Editing a nanobody against SdhE

The target was the FAD assembly factor SdhE from a Rhodobiaceae bacterium. Its site comprised a helical surface and an adjoining loop near the C-terminus.

Target sequence: MNKILIRKLIYRSWHRGTKELDMILGNFAESNLHNLNETELNEYLVILDEEDPDLYQWLVNNQNPNKNIDMNIINKIRNFINDNKISYD

Starting nanobody: QVQLVESGGGLVQPGGSLRLSCAASGSGLLLLGIGWYRQAPGEQRESVASMRASGRIEYADSVKGRFTISRDNAKNTVALQMNSLKPEDTAVYYCHAVFLEGLSLADYWGQGTQVTVSS

This is the structural model for those sequences.
């Protein structure tokens, strides 16, 4: 696995320019990219090239992409978001 | 909606230990980061220890090796174990958390707990 690519992708995830997405994607990347295979890393790279408004709708508001996007990566990010919500007892 | 409640502060002799706790409660908001800040009289508030949603932990240089932040996965609680305390550690310690609330980041602060290190 290319550790240099993973480090660069983590950096890009933190530095998109929208504070909210930086926090979501940066945290996801730090905890998850090391577990992705090469195909999934390339799909993540494609996700990082998408526009912030689209990503927000897909990841936070659970809207389905209107283009050919790999839902495997989208679902992994959605699961990370759900796993980090406060438990309500 | 979100509440942060600190506990565990007090008076301790130099070289002693204290364990601070912060319990987070509220709706099912995405927690992006949680940690501890401190403020001594006449000083600016400074970050002491933090934990991101990713699990990454950061410490201020002045506390590395003496303080340990931890999180109870079964409870929405973060703790700060403070060992080898020095008079310079005297401050009000605040729990701080960052959530995604709607479309924006929201910062929440506890009311603070006093830590005093003195003979």
């Amino acid at each position: 696995m290319n550790k240099i690519l993973i480090r660069k992708l983590i950096y890009r995830s933190w530095h998109r320019g929208t504070k909210e997405l930086d926090m979501i994607l940066g945290n996801f990347a730090e905890s998850n990219l090391h577990n992705l295979n090469e195909t999934e890393l390339n799909e993540y790279l494609v996700i990082l090239d998408e526009e912030d408004p689209d990503l927000y709708q897909w990841l936070v508001n659970n809207q389905n992409p209107n283009k050919n996007i790999d839902m495997n990566i989208i679902n992994k990010i959605r699961n990370f978001i759900n796993d980090n919500k406060i438990s309500y007892d | 909606q979100v509440q942060l409640v600190e506990s565990g502060g007090g008076l301790v002799q130099p070289g002693g230990s204290l364990r601070l706790s912060c319990a987070a409660s509220g709706s099912g908001l995405l927690l992006l980061g949680i940690g501890w800040y401190r403020q001594a009289p006449g000083e600016q508030r400074e970050s002491v220890a933090s934990m991101r949603a990713s699990g990454r932990i950061e410490y201020a240089d002045s506390v590395k090796g003496r303080f340990t932040i931890s999180r109870d996965n079964a409870k929405n609680t973060v703790a700060l174990q403070m060992n080898s305390l020095k008079p310079e550690d005297t401050a009000v310690y605040y729990c701080h958390a960052v959530f995604l609330e709607g479309l924006s980041l929201a910062d929440y602060w506890g009311q603070g707990t006093q830590v005093t290190v003195s003979s």

Residues are numbered sequentially along each chain, without antibody numbering. All structures and outcomes here were computed, and no affinity was measured. Edits always refer to the binder, and each candidate was built on and compared with the running best, initially the starting nanobody.

The first candidate combined Leu103→Phe and Leu105→Phe in CDR3. Leu103 had rested on the target's Tyr56, and Leu105 on its Lys19, Glu20 and Met23. The pair appeared to leave predicted affinity much lower. No reliable binding pose emerged. Rigid aromatic rings may have fitted poorly where leucines had sat, though either edit could have been responsible.

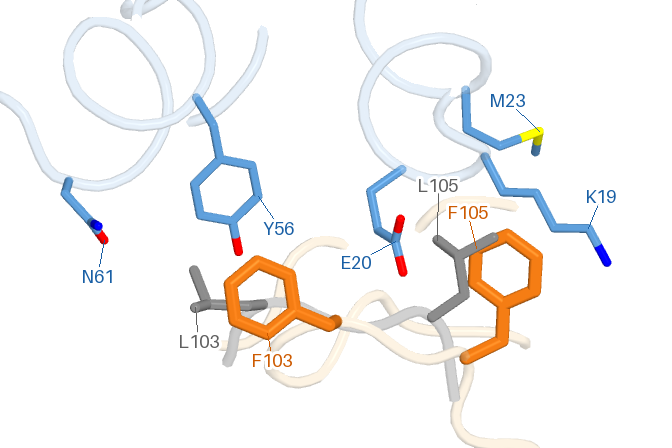
Leu103→Phe and Leu105→Phe near the target's Lys19, Glu20, Met23 and Tyr56, with old side chains gray, new ones orange and target residues blue. The close-ups each come from a single predicted structure, whose polar contacts are dashed; only those that persist from model to model count as bonds in the text.

Next came Ser54→Thr in CDR2. Ser54 had nestled against the target's Asn27 and Glu30, hydrogen bonding to Asn27 through its backbone and also to Glu30. The predicted verdict was a large impairment, with no dependable pose. Threonine keeps the hydroxyl, so its extra methyl group probably crowded the site or disturbed the loop.

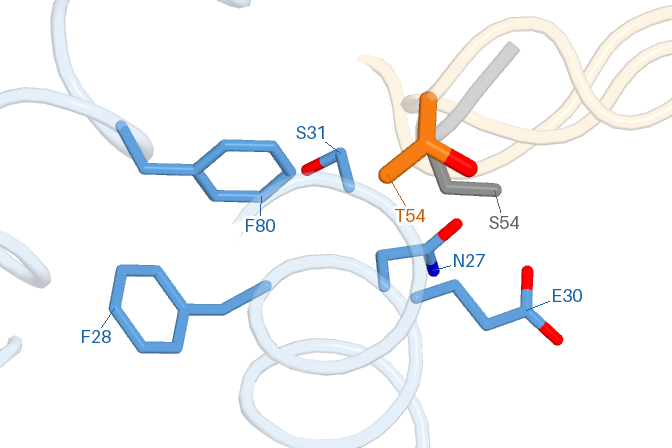
Ser54→Thr, laid onto the earlier design's pose, beside the target's Asn27 and Glu30.

Another candidate paired Ser54→Thr, at that same Asn27 and Glu30 contact, with Gly26→Tyr in CDR1, where glycine had only grazed the target's Ile86 and Tyr88. With both applied, binding was expected to fall steeply. The complex again could not be modelled with confidence. Threonine alone had done as much, so little could be learned about the tyrosine.

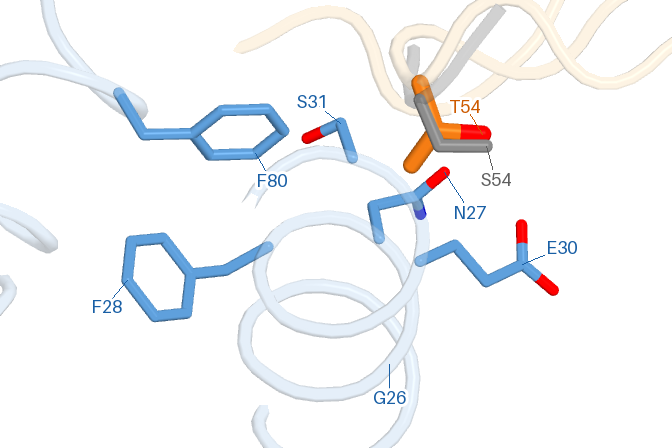
Ser54→Thr, overlaid on the earlier pose, near the target's Asn27, Glu30 and Phe80.

Leu103→Arg and Ser104→Gly changed neighbors in CDR3. Leu103 had leaned on the target's Tyr56, while Ser104 had brushed its Glu20. The edits boosted predicted affinity, and this became the running best. Arg103 only skimmed Glu20 and Tyr56, and Gly104 stayed at the fringe of Glu20, so contacts did not explain the gain. A positive charge near the glutamate or a more pliable loop might have helped.

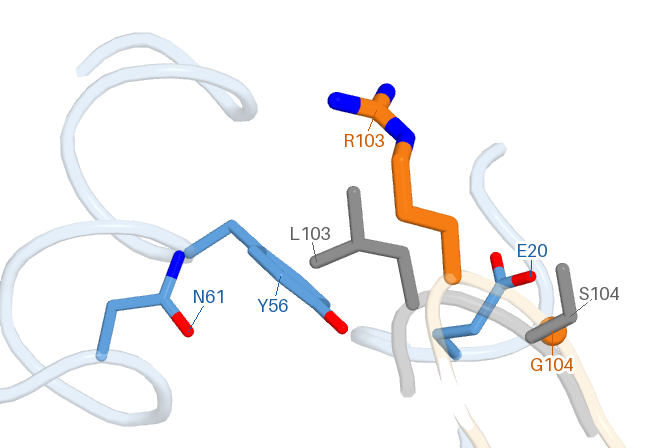
Leu103→Arg and Ser104→Gly with the target's Glu20, Tyr56 and Asn61.

Ser54→Ala was then combined with Leu100→Met in CDR3. The serine had bonded to the target's Asn27 and Glu30, and the leucine had lain against its Glu20 and Val60. Modelled affinity came out far lower, without a credible pose. Alanine has no hydroxyl to offer Glu30, a plausible cost, but methionine's share was unknown.

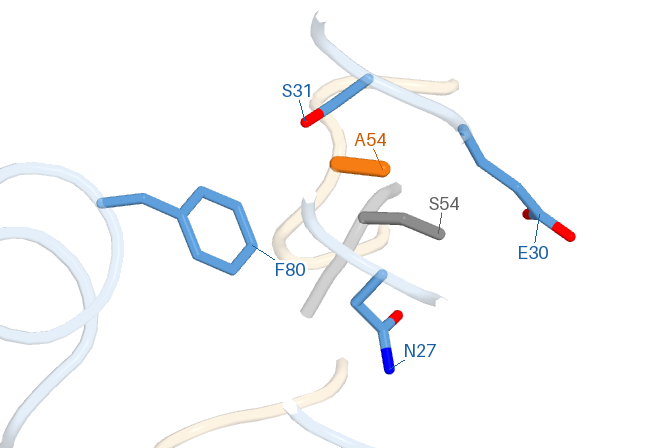
Ser54→Ala beside the target's Asn27, Glu30 and Ser31.

The following candidate carried Leu29→Phe in CDR1 and Val98→Ile in CDR3. Leu29 had formed a backbone-to-backbone hydrogen bond with the target's Ile86, whereas Val98 had no lasting target contact. A severe impairment was predicted, and the binding pose was uncertain. A bulkier side chain at 29 could have displaced the backbone, although this pair alone could not show that.

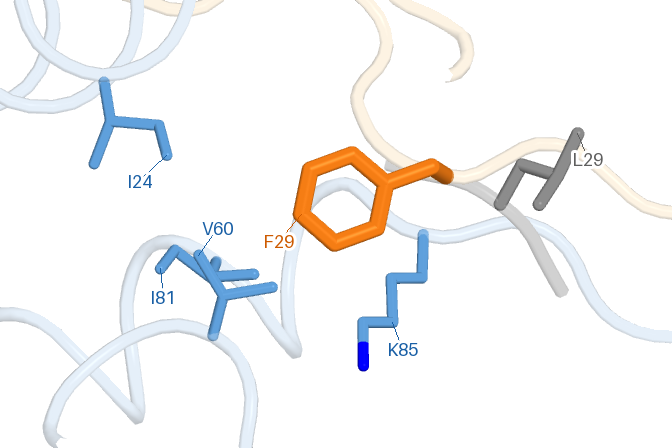
Leu29→Phe among the target's Ile24, Val60, Ile81 and Lys85.

Ser27→Asp in CDR1 came with Leu105→Arg. The backbone of Ser27 had hydrogen bonded to the target's Tyr88, and Leu105 had covered its Lys19, Glu20 and Met23. Together they sent computed binding sharply down, leaving no trustworthy pose. Arginine might have suited Glu20, but it also brought charge toward Lys19 and the nonpolar Met23. The aspartate could equally have contributed.

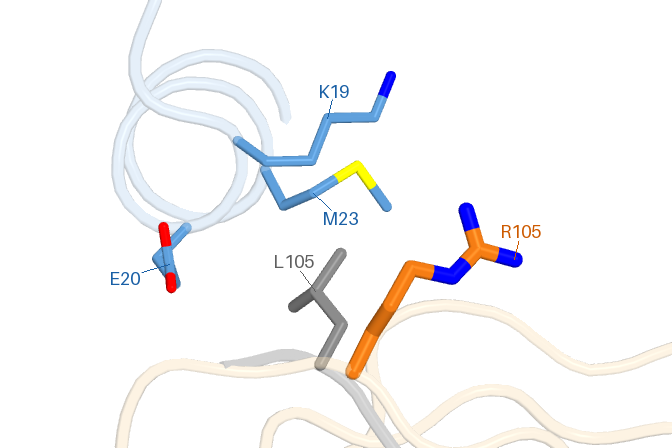
Leu105→Arg beside the target's Lys19, Glu20 and Met23.

Gly28→Asp and Ala53→Trp enlarged small residues in CDR1 and CDR2. Gly28 had lightly touched the target's Lys85, Ile86 and Tyr88, and Ala53 had sat against its Asn27 with a backbone hydrogen bond. The edits badly compromised predicted affinity, and no convincing pose was found. Tryptophan may have been too large for so close an approach, or CDR1 may have needed glycine's flexibility.

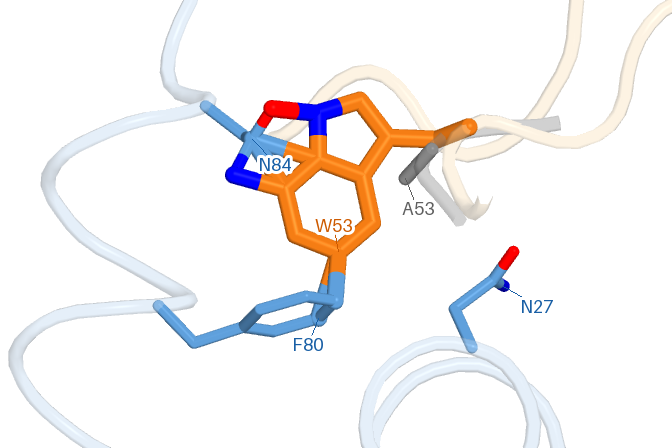
Ala53→Trp near the target's Asn27, Phe80 and Asn84.

Val98→Ile was then tried alone, at a position with no persistent target contact. It appeared to leave predicted affinity higher, and it joined Arg103 and Gly104 in the running best. Ile98 made no regular contact either, but the binder's Ser27 now packed against the target's Tyr88, suggesting an indirect adjustment of the loops. The result also pointed to Leu29→Phe as the likely problem in the earlier pair.

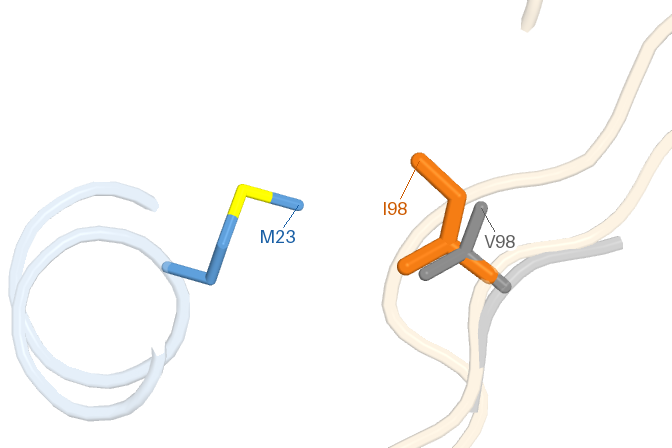
Val98→Ile with the target's Met23.

Leu29→Asp put a charge on the residue whose backbone had paired with the target's Ile86. The prediction was a major impairment, with no reliable pose. A backbone bond can still depend on the side chain that positions it. Since phenylalanine had also fared poorly, leucine's particular shape and nonpolar character probably helped seat CDR1.

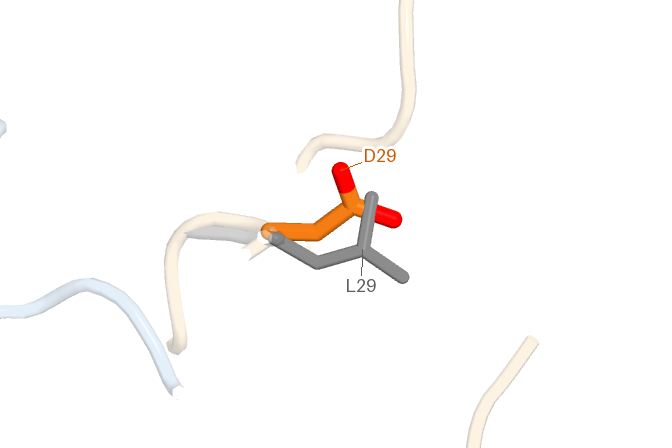
Leu29→Asp, with no target residue close enough to be drawn.

Gly26→Ala and Leu105→Gln followed. Gly26 had been at the edge of the target's Ile86 and Tyr88, and Leu105 against its Lys19, Glu20 and Met23. With these edits, binding was expected to drop far, and the pose could not be established. Glutamine may have matched Met23 less well than leucine, but replacing the glycine could also have strained CDR1.

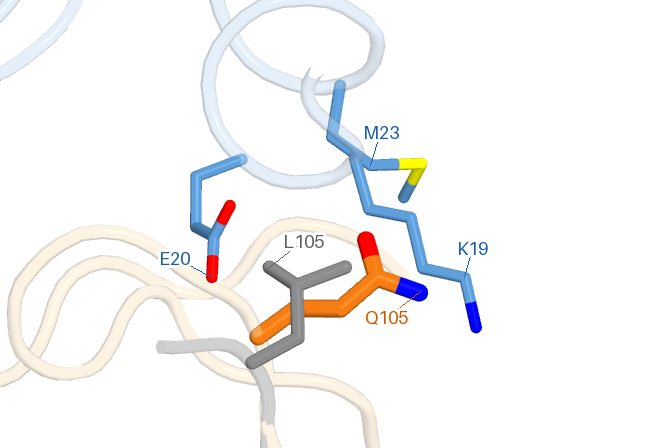
Leu105→Gln, laid onto the earlier pose, by the target's Lys19, Glu20 and Met23.

Glu58→Asp shortened a CDR2 residue that had made no sustained contact with the target. The edit left predicted affinity about the same and was not carried forward. Aspartate also stayed clear of the target, and keeping the same charge away from the interface presumably changed little.

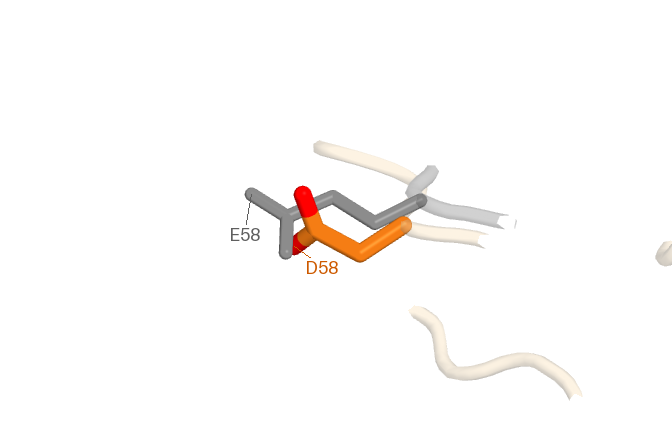
Leu-free view aside, Glu58→Asp is shown with no target residue near enough to draw.

Leu100→Ser replaced the side chain lying on the target's Glu20 and Val60. Modelled affinity seemed to stay roughly where it was, and the running best stood. Ser100 gave up Val60 but packed and hydrogen bonded with Glu20. The backbones of the binder's Gly102 and Gly104 also bonded to Glu20, and that of Arg103 to the target's Tyr56. Meanwhile the binder's Gly28 lost a backbone bond to the target's Ile86, and its Arg56 lost packing and a salt bridge with the target's Glu30. Gains and losses apparently balanced.

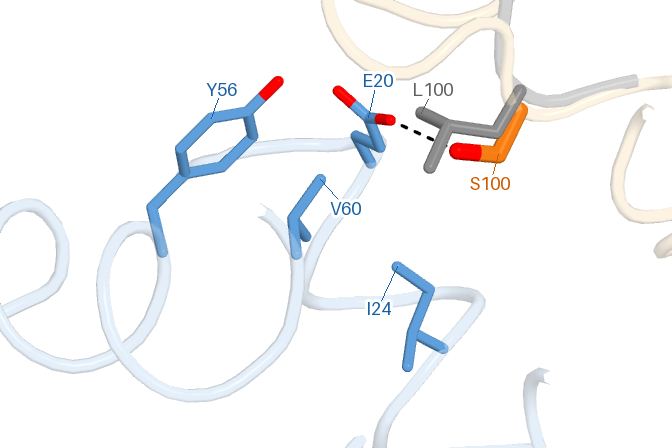
Leu100→Ser with the target's Glu20, Ile24, Tyr56 and Val60.

Phe99→Met and Leu100→Val altered adjacent CDR3 residues, which had touched the target's Ile86 and its Glu20 and Val60, respectively. A large impairment was predicted. Met99 still reached Ile86, joined by the binder's Val2, but Val100 met the target's Ile24 in place of its former partners. The binder's Ser27 and Ser54 lost packing with the target's Tyr88 and Glu30. Unlike serine, valine had no hydroxyl to engage Glu20, though losing the ring at 99 may also have mattered.

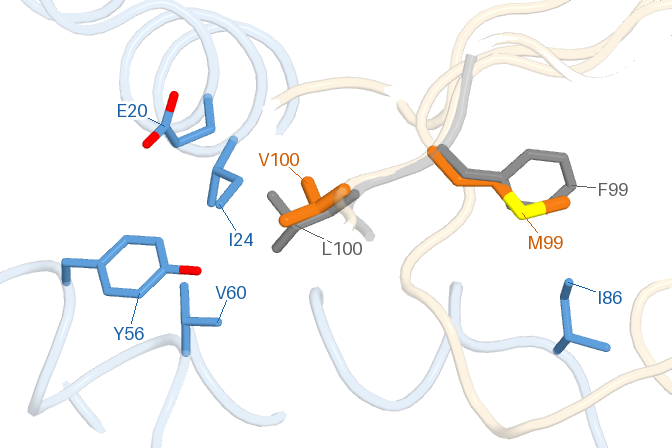
Phe99→Met and Leu100→Val among the target's Glu20, Ile24, Val60 and Ile86.

Ala53→Gly was paired with Leu100→Phe. Ala53 had packed and bonded against the target's Asn27, and Leu100 had contacted its Glu20 and Val60. Applying both lowered computed binding greatly and left the pose in doubt. Glycine may have loosened CDR2, or phenylalanine may have crowded its neighbors.

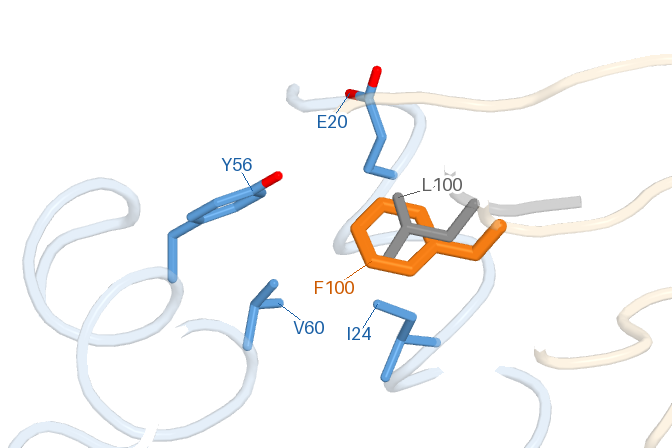
Leu100→Phe near the target's Glu20, Ile24, Tyr56 and Val60.

Gly33→Met in CDR1 accompanied Gly102→Ile in CDR3. Gly33 had no consistent target contact, while the backbone of Gly102 had bonded to the target's Tyr56. The edits boosted predicted affinity and were both carried into the running best. Neither new residue held a contact with the target. The binder's Leu105 gained a backbone hydrogen bond to the target's Glu20, while its Leu30 left the target's Ile24 and its Arg56 lost packing and a salt bridge with Glu30. Reshaped loops might have accounted for the gain, but neither edit could be credited alone.

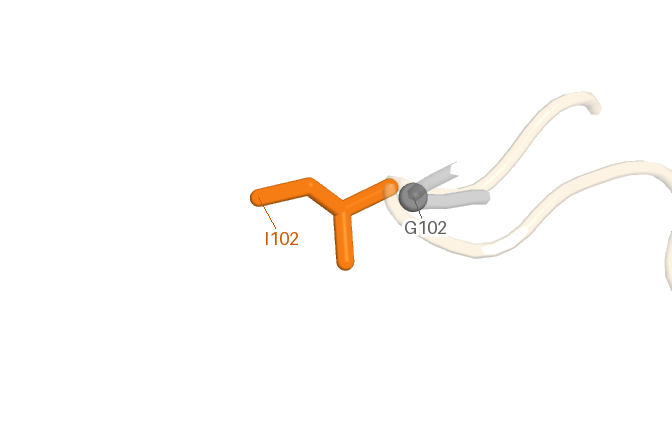
Gly102→Ile, with no target residue within drawing range.

Gly28→Val and Leu32→Tyr both lay in CDR1. Gly28 had skirted the target's Lys85, Ile86 and Tyr88, and Leu32 had pressed on its Met23. The pair seemed to leave predicted affinity far lower, with no credible pose. Tyrosine may have been too large and polar beside Met23, or valine may have restricted a turn that relied on glycine.

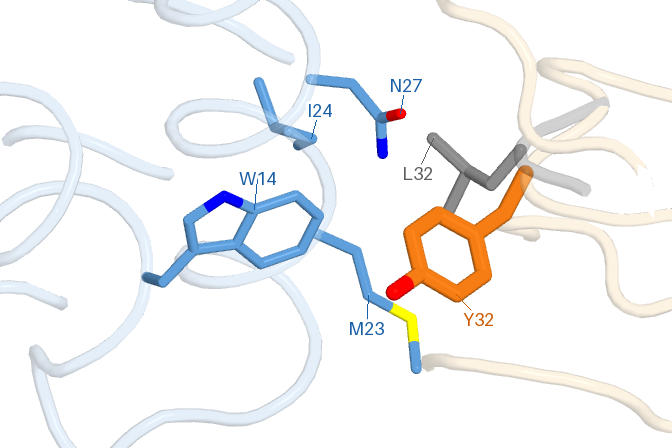
Leu32→Tyr near the target's Trp14, Met23, Ile24 and Asn27.

Ser54→Val changed the serine that had bonded to the target's Asn27 and Glu30. The predicted result was again a large impairment, without a dependable pose. Valine lacks the hydroxyl and, like threonine, branches close to the backbone. Taken together, the substitutions suggested that this position needed both a hydroxyl and a small, unbranched shape.

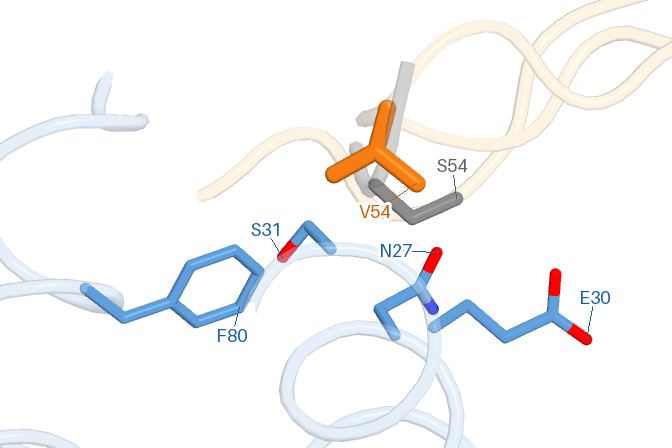
Ser54→Val beside the target's Asn27, Glu30 and Phe80.

The best design overall carried Gly33→Met, Val98→Ile, Gly102→Ile, Leu103→Arg and Ser104→Gly. Its predicted binding was far better than the starting nanobody's, although the modelled interface was only moderately certain. In that model Ile98 did pack against the target's Met23.

Final nanobody: QVQLVESGGGLVQPGGSLRLSCAASGSGLLLLMIGWYRQAPGEQRESVASMRASGRIEYADSVKGRFTISRDNAKNTVALQMNSLKPEDTAVYYCHAIFLEIRGLADYWGQGTQVTVSS

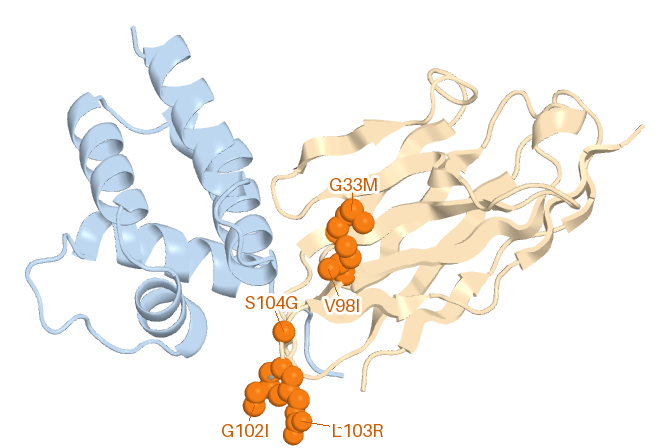
The whole final complex, with the target pale blue, the binder pale orange and side chains that differ from the start as orange spheres.

Against this target, the predictions favored preserving the main contacts and adjusting residues around them. In CDR1, that meant backbone bonds from Leu29 and Leu31 to the target's Ile86 and Asn84, with Leu30 against its Ile81 and Asn84. The binder's Phe99 and framework Asn76 also covered Ile86. In CDR2, they favored small residues, Ala53 and especially Ser54, against the target's Asn27, with Arg52 lying on its Trp14 and forming a salt bridge to its Glu30. The target's Met23 was met by the binder's aliphatic Leu32, Ile98 and Leu105, while position 100 accepted either leucine for packing or serine for hydrogen bonding to the target's Glu20.

The clearest things to avoid were branched residues at binder position 54 and aspartate, or probably phenylalanine, at 29. Replacing Gly26, Gly28, Leu32, Ala53 or Leu105 also accompanied large predicted losses, though always alongside another edit. The predicted gains came from edits at 33, 98 and 102 to 104, where the new side chains touched the target little and may have served mainly to shape the loops.